Client: The target is 4-hydroxybenzoyl-CoA thioesterase from Amorphus: MLEVQCEFQVDWSECDPATIVYNPNFYDWMERSINQLLDAAGTGIDKVLATDPDFRGVPLVKASADFHAPARFGDVLVRTCRIARLGRSSLDLEHRFFLGDTLIVEARQTRVWSGVDPDDRSRIRSRPIPDDVKSAFEADRVVRIRSITEG

The starting minibinder is: GVDDDDLEEELEEHLNAFEEILRRRLRRSGLDPDDFSEKMDKTVRSYIEQLFEMWLDAVEEDPDRDSKFEGYFFSEASFENYLRLMGLDEN

The predicted pose of the binder on its target:
């Protein structure tokens, strides 16, 4: 299964006045990991839109997280995002955040391959993951992404 | 298992979470959230209902999937992508 890893440094803008990361920022970092995962699979949103204009991304439909330890301004973290399971339309994802070798946040997400609802074009509905995309997600690959600055 | 009462409780919790996040975002942008109450409510409710429908599809597609709902969640980036891709991000 495909996995992406990215090293980044916590910036002041992600912290509360006590210099501790405000927990919703981890979900924004997970969103960046998803975009990196899609890019690594060759299925970035704009690229898929070029061949399927009804594609509507991979909305988040279920999430949970365990926050074991805080992160602070100036910490250098590694975030990982791995395909844990694929359904017909769904992607189950495993996110981890490390400070050094310490796991500080562990999260699970379910996302859905989506497109315009053919019965109501103002709405979205689940769509089957295309076979070539599914094969790319199933590849046993780890992609390491280097980030000097990421807010 | 999940029944109708449990699904309604989960939807209500997501509505509250989405609205609070949107209110904080509007305030950070210098806007009064009360000026956008009706539009915000309709947009959030429609989005949440669409997410729940897709989640129910995912549970139905894969009966071995862990269907336990462990909490509600909102992602600004995911919602912004939805607004952009549906052409709803300008008003």
């Amino acid at each position: 299964m495909l996995e992406v890893q990215c090293e980044f440094q916590v910036d002041w803008s992600e912290c509360d006045p006590a210099t501790i990361v405000y927990n919703p920022n981890f979900y924004d970092w997970m969103e960046r990991s998803i975009n990196q995962l899609l890019d690594a699979a060759g299925t970035g949103i704009d690229k898929v839109l070029a061949t399927d204009p009804d594609f509507r991304g991979v909305p988040l439909v279920k999430a949970s997280a365990d926050f074991h330890a805080p992160a602070r301004f100036g910490d250098v973290l590694v975030r990982t995002c791995r395909i844990a399971r694929l359904g017909r339309s769904s992607l189950d994802l495993e996110h981890r955040f490390f400070l050094g070798d310490t796991l500080i946040v562990e999260a699970r997400q379910t996302r859905v391959w989506s497109g315009v609802d053919p019965d109501d074009r103002s709405r979205i509905r689940s769509r089957p993951i295309p076979d070539d995309v599914k094969s790319a997600f199933e590849a046993d690959r780890v992609v390491r992404i280097r980030s000097i600055t990421e807010g | 298992g999940v029944d109708d009462d449990d699904l309604e409780e989960e939807l209500e919790e997501h509505l509250n979470a989405f609205e609070e996040i949107l209110r904080r975002r509007l305030r950070r942008s210098g806007l009064d959230p009360d000026d956008f109450s009706e539009k915000m409510d309709k947009t959030v409710r429609s989005y949440i209902e669409q997410l729940f429908e897709m989640w129910l599809d995912a549970v139905e597609e894969d009966p071995d999937r862990d269907s336990k709902f462990e909490g509600y969640f909102f992602s600004e980036a995911s919602f912004e992508n939805y607004l952009r891709l549906m052409g709803l991000d300008e008003n």

How does it sit?

Consultant: Its second helix lays Leu51, Met54 and Trp55 across a largely hydrophobic target patch including Pro59, Val61, Val112 and Ile124. The following loop and third helix extend the interface. All structures and binding effects here are predictions, not experimental findings.

Client: Does the binder variant M54E, R84E weaken or strengthen modelled association? Met54 fills that patch; Arg84 grazes target Ile45 and Asp46.

Consultant: It greatly weakens predicted association, leaving no reliable pose. Burying a charge in the patch is a likely cause.

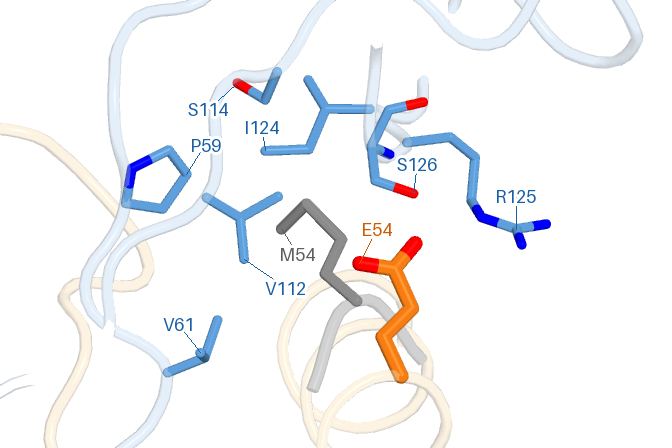
M54E overlaid on the earlier pose near target Pro59, Val112 and Ile124, with the old side chain gray, the new orange and target residues blue. These views use one predicted model apiece and draw its polar contacts as dashes; the description keeps to bonds found in a majority of the models.

Client: Might D64E, S75R, S78Y be expected to bind more poorly? Asp64 brushes target Arg85, and both serines brush target Glu31.

Consultant: Yes, far poorer binding is expected. No convincing pose emerges; perhaps the bulkier replacements lack room.

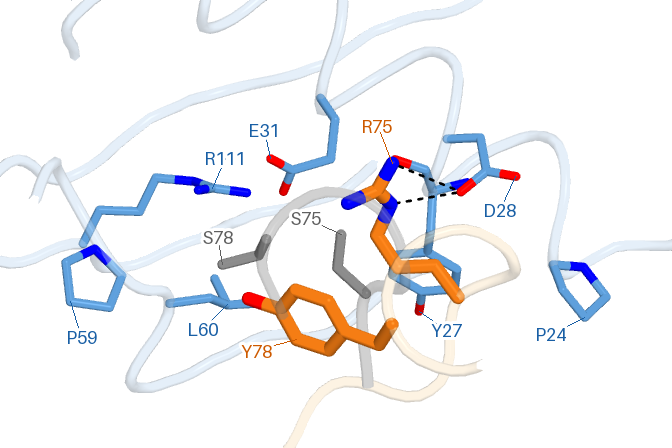
S75R and S78Y near target Tyr27, Glu31 and Leu60.

Client: Is predicted binding lower or higher after E70S, F73M, E76P? Glu70 skims target Lys62 and Ser64, Phe73 meets target Tyr27 and Ala63, and Glu76 neighbors target Asp28.

Consultant: Higher, as modelled, making this the running best. Ser70 skims target Lys62, Met73 meets target Val61, and Pro76 has no lasting contact. Removing repulsion between two acids may help.

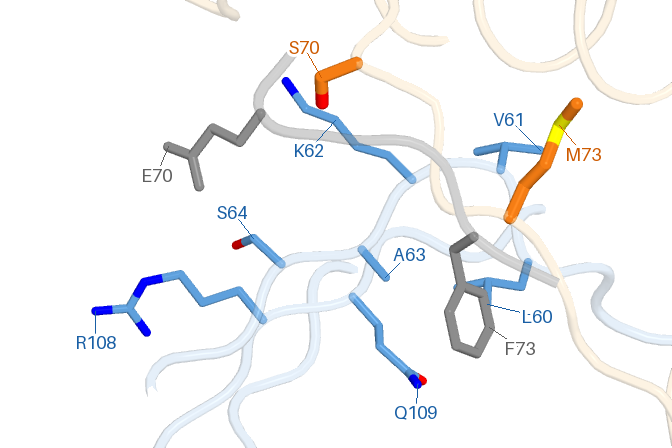
F73M and E70S near target Val61, Lys62 and Ala63.

Client: Does M54L, G71L, A77S weaken or strengthen computed association? Met54 occupies the patch, Gly71 lacks a steady partner, and Ala77 touches target Glu31.

Consultant: Neither, by prediction, so the running best stays. Both leucines reach target Val61 and Ser77 hydrogen-bonds to target Asp28. Losing binder Glu49's salt bridge to target Arg123 may offset that.

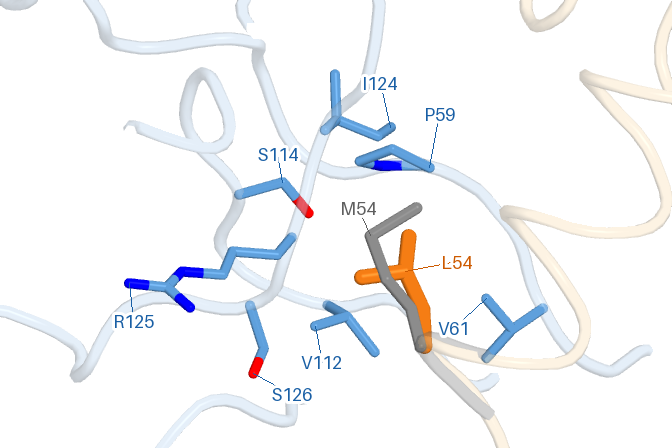
M54L among target Pro59, Val61 and Ile124.

Client: Might M54L, W55F, G71L be expected to bind more poorly? Two swaps recur, and Trp55 rests on target Val61, Lys62 and Thr110.

Consultant: No; it is predicted to bind better, and all three carry forward. Both leucines again reach target Val61, while Phe55 retains Val61 and Lys62. Comparison with the previous variant suggests that the smaller ring fits better alongside the leucines, though keeping Ala77 could also matter.

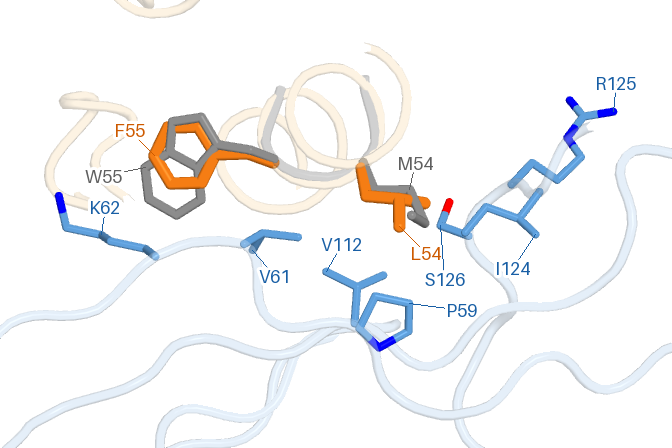
M54L and W55F near target Val61, Lys62 and Val112.

Client: Is modelled binding lower or higher after R24E, L54M, K68T? Arg24 has no steady contact, Leu54 fills the patch, and Lys68's backbone bonds to target Lys62.

Consultant: Predicted binding is lower. Glu24 reaches target Tyr22 and Thr68 keeps the backbone bond, but Met54 loses target Val61. Branched leucine may suit the patch better in this setting.

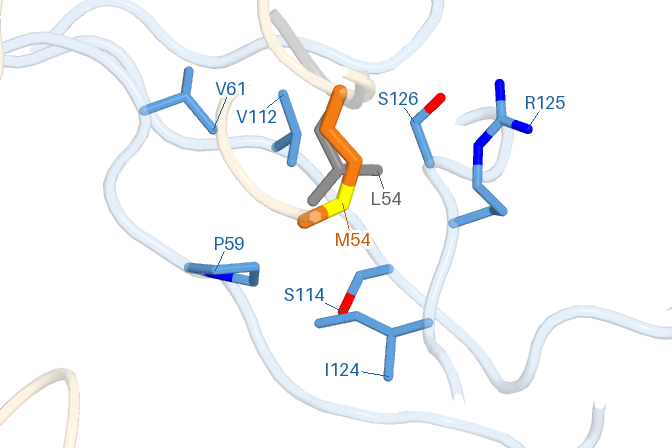
L54M among target Pro59, Val61 and Val112.

Client: Does S70I, L71F, S75Y weaken or strengthen predicted association? Ser70 shares a backbone hydrogen bond with target Ala63; Leu71 and Ser75 touch target Val61 and Tyr27, respectively.

Consultant: It sharply weakens computed association. Tyr75 keeps its partner, but Ile70 loses the bond and Phe71 loses steady contact. The larger residues probably unseat the loop from the target's strand.

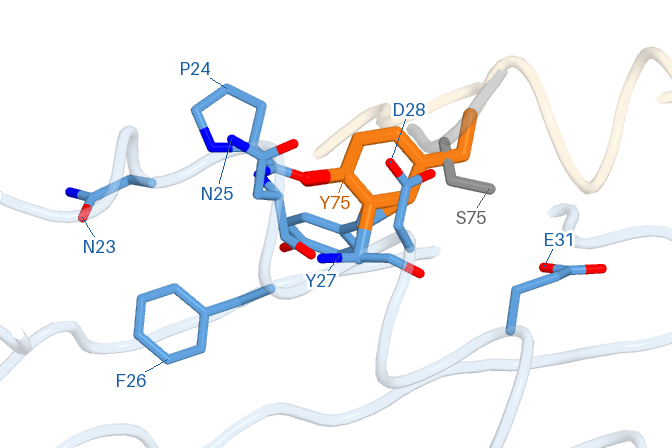
S75Y near target Tyr27, Asp28 and Glu31.

Client: Might Q50I, F55A, M73Y be expected to bind more poorly? Gln50 hydrogen-bonds to target Ile124's backbone, Phe55 covers target Val61 and Lys62, and Met73 now touches target Tyr27.

Consultant: Yes, much poorer binding is expected. Tyr73 adds target Pro24, but Ile50's side chain cannot hydrogen-bond and Ala55 loses target Lys62. Either loss could be costly.

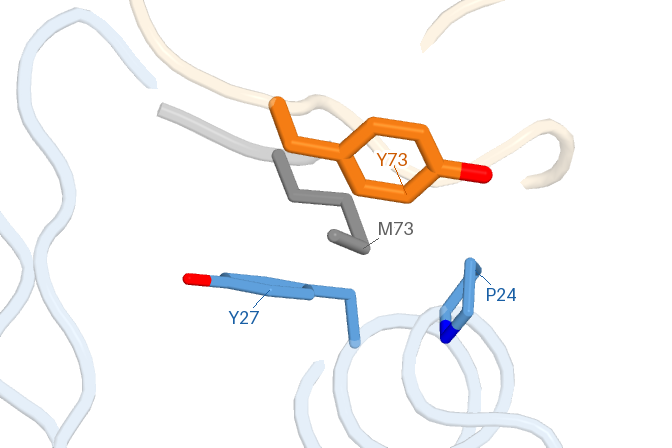
M73Y beside target Pro24 and Tyr27.

Client: Is computed binding lower or higher after A58M, K68L, L71M? Ala58 grazes target Ser90, Thr110 and Val112; Lys68 and Leu71 hold target Lys62 and Val61.

Consultant: Far lower, by prediction. Met58 presses against target Val61, Ser90 and Thr110, but Leu68 loses the backbone bond, and binder Leu51 and Met71 lose Val61. Enlarging position 58 may crowd its neighbors.

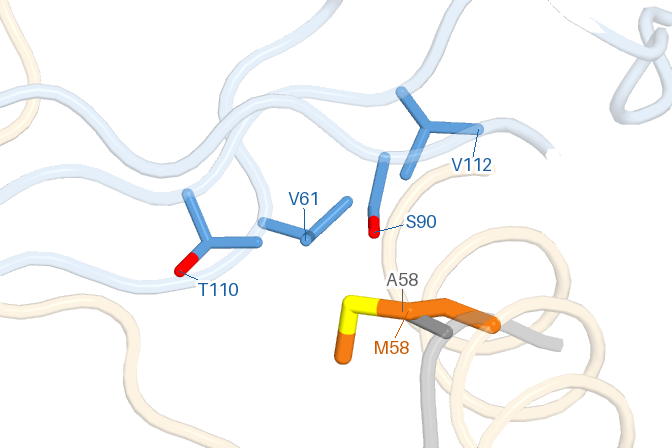
A58M among target Val61, Ser90, Thr110 and Val112.

Client: Does Q50L, F74M weaken or strengthen predicted association? Gln50 touches target Arg123 and bonds to Ile124; Phe74 brushes target Tyr27 and Leu60.

Consultant: It greatly weakens modelled association. Met74 only skims target Leu60, Leu50 loses the hydrogen bond, and binder Leu54 slips off target Val61 and Ile124. Both variants lacking Gln50 suggest it positions the helix, though neither isolates it.

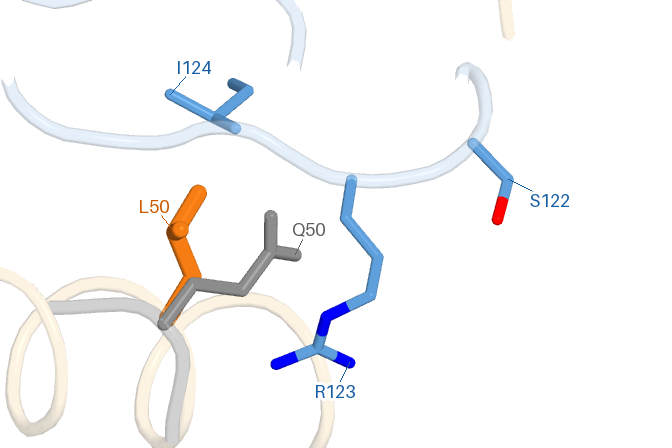
Q50L beside target Ser122, Arg123 and Ile124.

Client: Might Y72G, A77S be expected to bind more poorly? Tyr72 lies against target Ser64 and Ala65, and Ala77 against target Glu31.

Consultant: No; better binding is expected, and this becomes the running best. Gly72 pairs backbone to backbone with target Ala63, and Ser77 hydrogen-bonds to target Asp28. Glycine's flexibility may let the loop settle, but the two contributions cannot be separated.

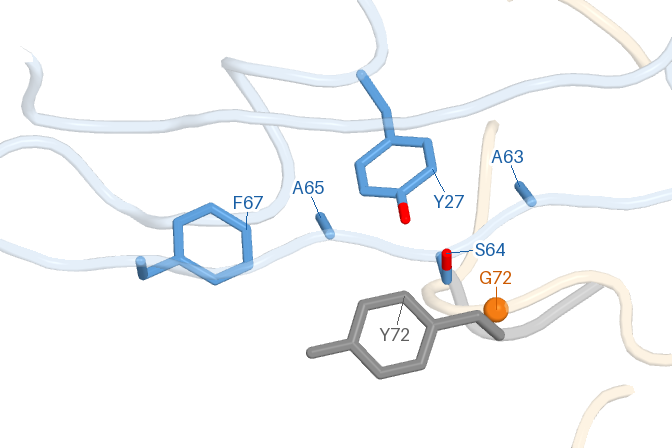
Y72G near target Ala63, Ser64 and Ala65.

Client: Is predicted binding lower or higher after V2I, T43V, E61D? Val2 and Thr43 lack steady contacts; Glu61 hydrogen-bonds to target Arg88, Ser89 and Ser90.

Consultant: Lower, as computed. Ile2 and Val43 remain uninvolved, while Asp61 trades that network for a salt bridge to target Arg88. Aspartate is probably too short to reach the loop's backbone.

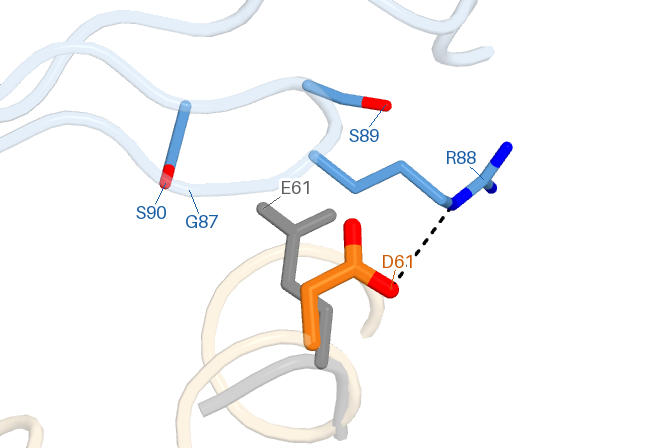
E61D beside target Arg88, Ser89 and Ser90.

Client: Does E53L, F55R, F74I weaken or strengthen modelled association? Glu53 forms a salt bridge with target Arg123, Phe55 covers target Val61 and Lys62, and Phe74 grazes target Pro24 and Tyr27.

Consultant: Predicted association is far weaker. Ile74 grazes the same pair, Leu53 loses the bridge, and Arg55 keeps only target Val61. The lost charge pair and a positive charge near target Lys62 could both hurt.

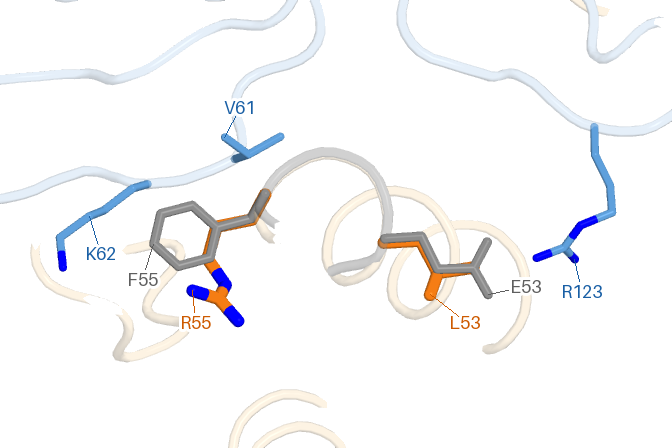
F55R and E53L near target Val61, Lys62 and Arg123.

Client: Might L54K, M73W be expected to bind more poorly? Leu54 fills the patch; Met73 touches target Asn23, Pro24, Tyr27 and Phe67.

Consultant: Yes, far poorer binding is expected, with no dependable pose. As with glutamate, charge at 54 probably suits the patch badly, though bulky tryptophan may contribute.

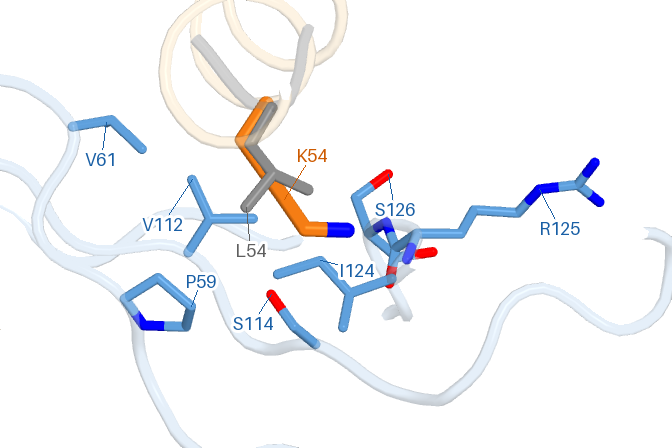
L54K overlaid on the earlier pose near target Pro59, Val61 and Ile124.

Client: Is modelled binding lower or higher after R25Y, D89P? Neither Arg25 nor Asp89 steadily touches the target.

Consultant: Higher, by prediction, so both are kept. Neither replacement makes steady contact either. Binder Ser75 takes over from Ser77 in bonding to target Asp28, but the contacts do not explain the gain.

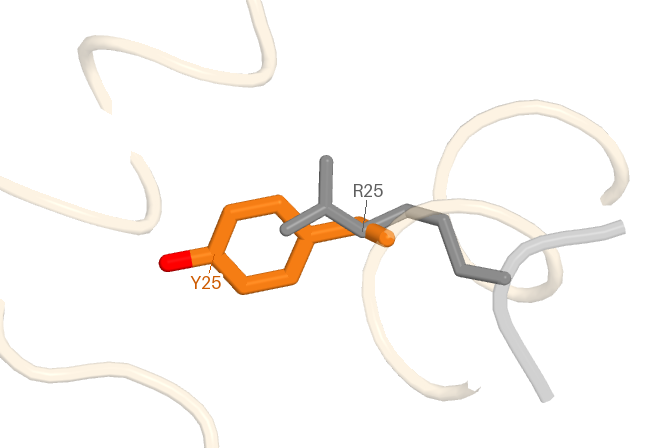
R25Y, with no target residue close enough to draw.

Client: Which design is best overall?

Consultant: That last variant, predicted to bind far better than the start: GVDDDDLEEELEEHLNAFEEILRRYLRRSGLDPDDFSEKMDKTVRSYIEQLFELFLDAVEEDPDRDSKFSLGMFSPSSFENYLRLMGLPEN

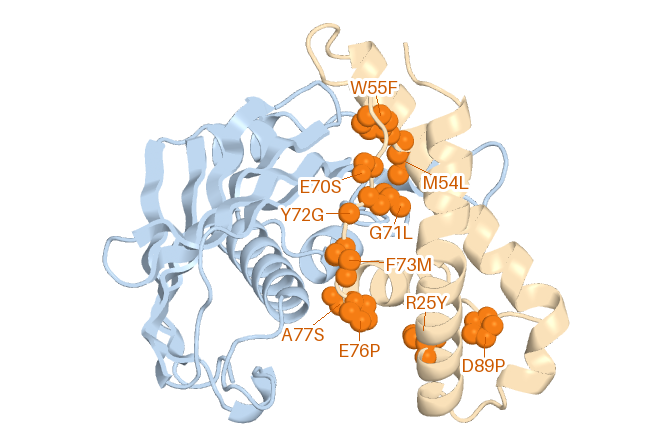
The final complex, with the target pale blue, the binder pale orange and changed side chains as orange spheres.

Client: What does this target want from a binder?

Consultant: The predictions favor a hydrophobic center, with binder Leu51, Leu54, Phe55 and Leu71 around target Val61, and binder Tyr82 and Met86 against target Ile124. Around it, they favor polar side chains with enough reach: Gln50 to target Ile124's backbone, Glu53 to target Arg123, and Glu61 to target residues 88 to 90. The binder's loop should lie close enough for backbone bonds to target Lys62 and Ala63, apparently helped by small residues at 70 and 72.

They disfavor charge at binder positions 54 and 55, alanine at 55, hydrophobic replacements at 50 and 53, a shorter acid at 61, and extra bulk at 58, 70, 75 and 78. Because the swaps come in groups, each preference remains an inference.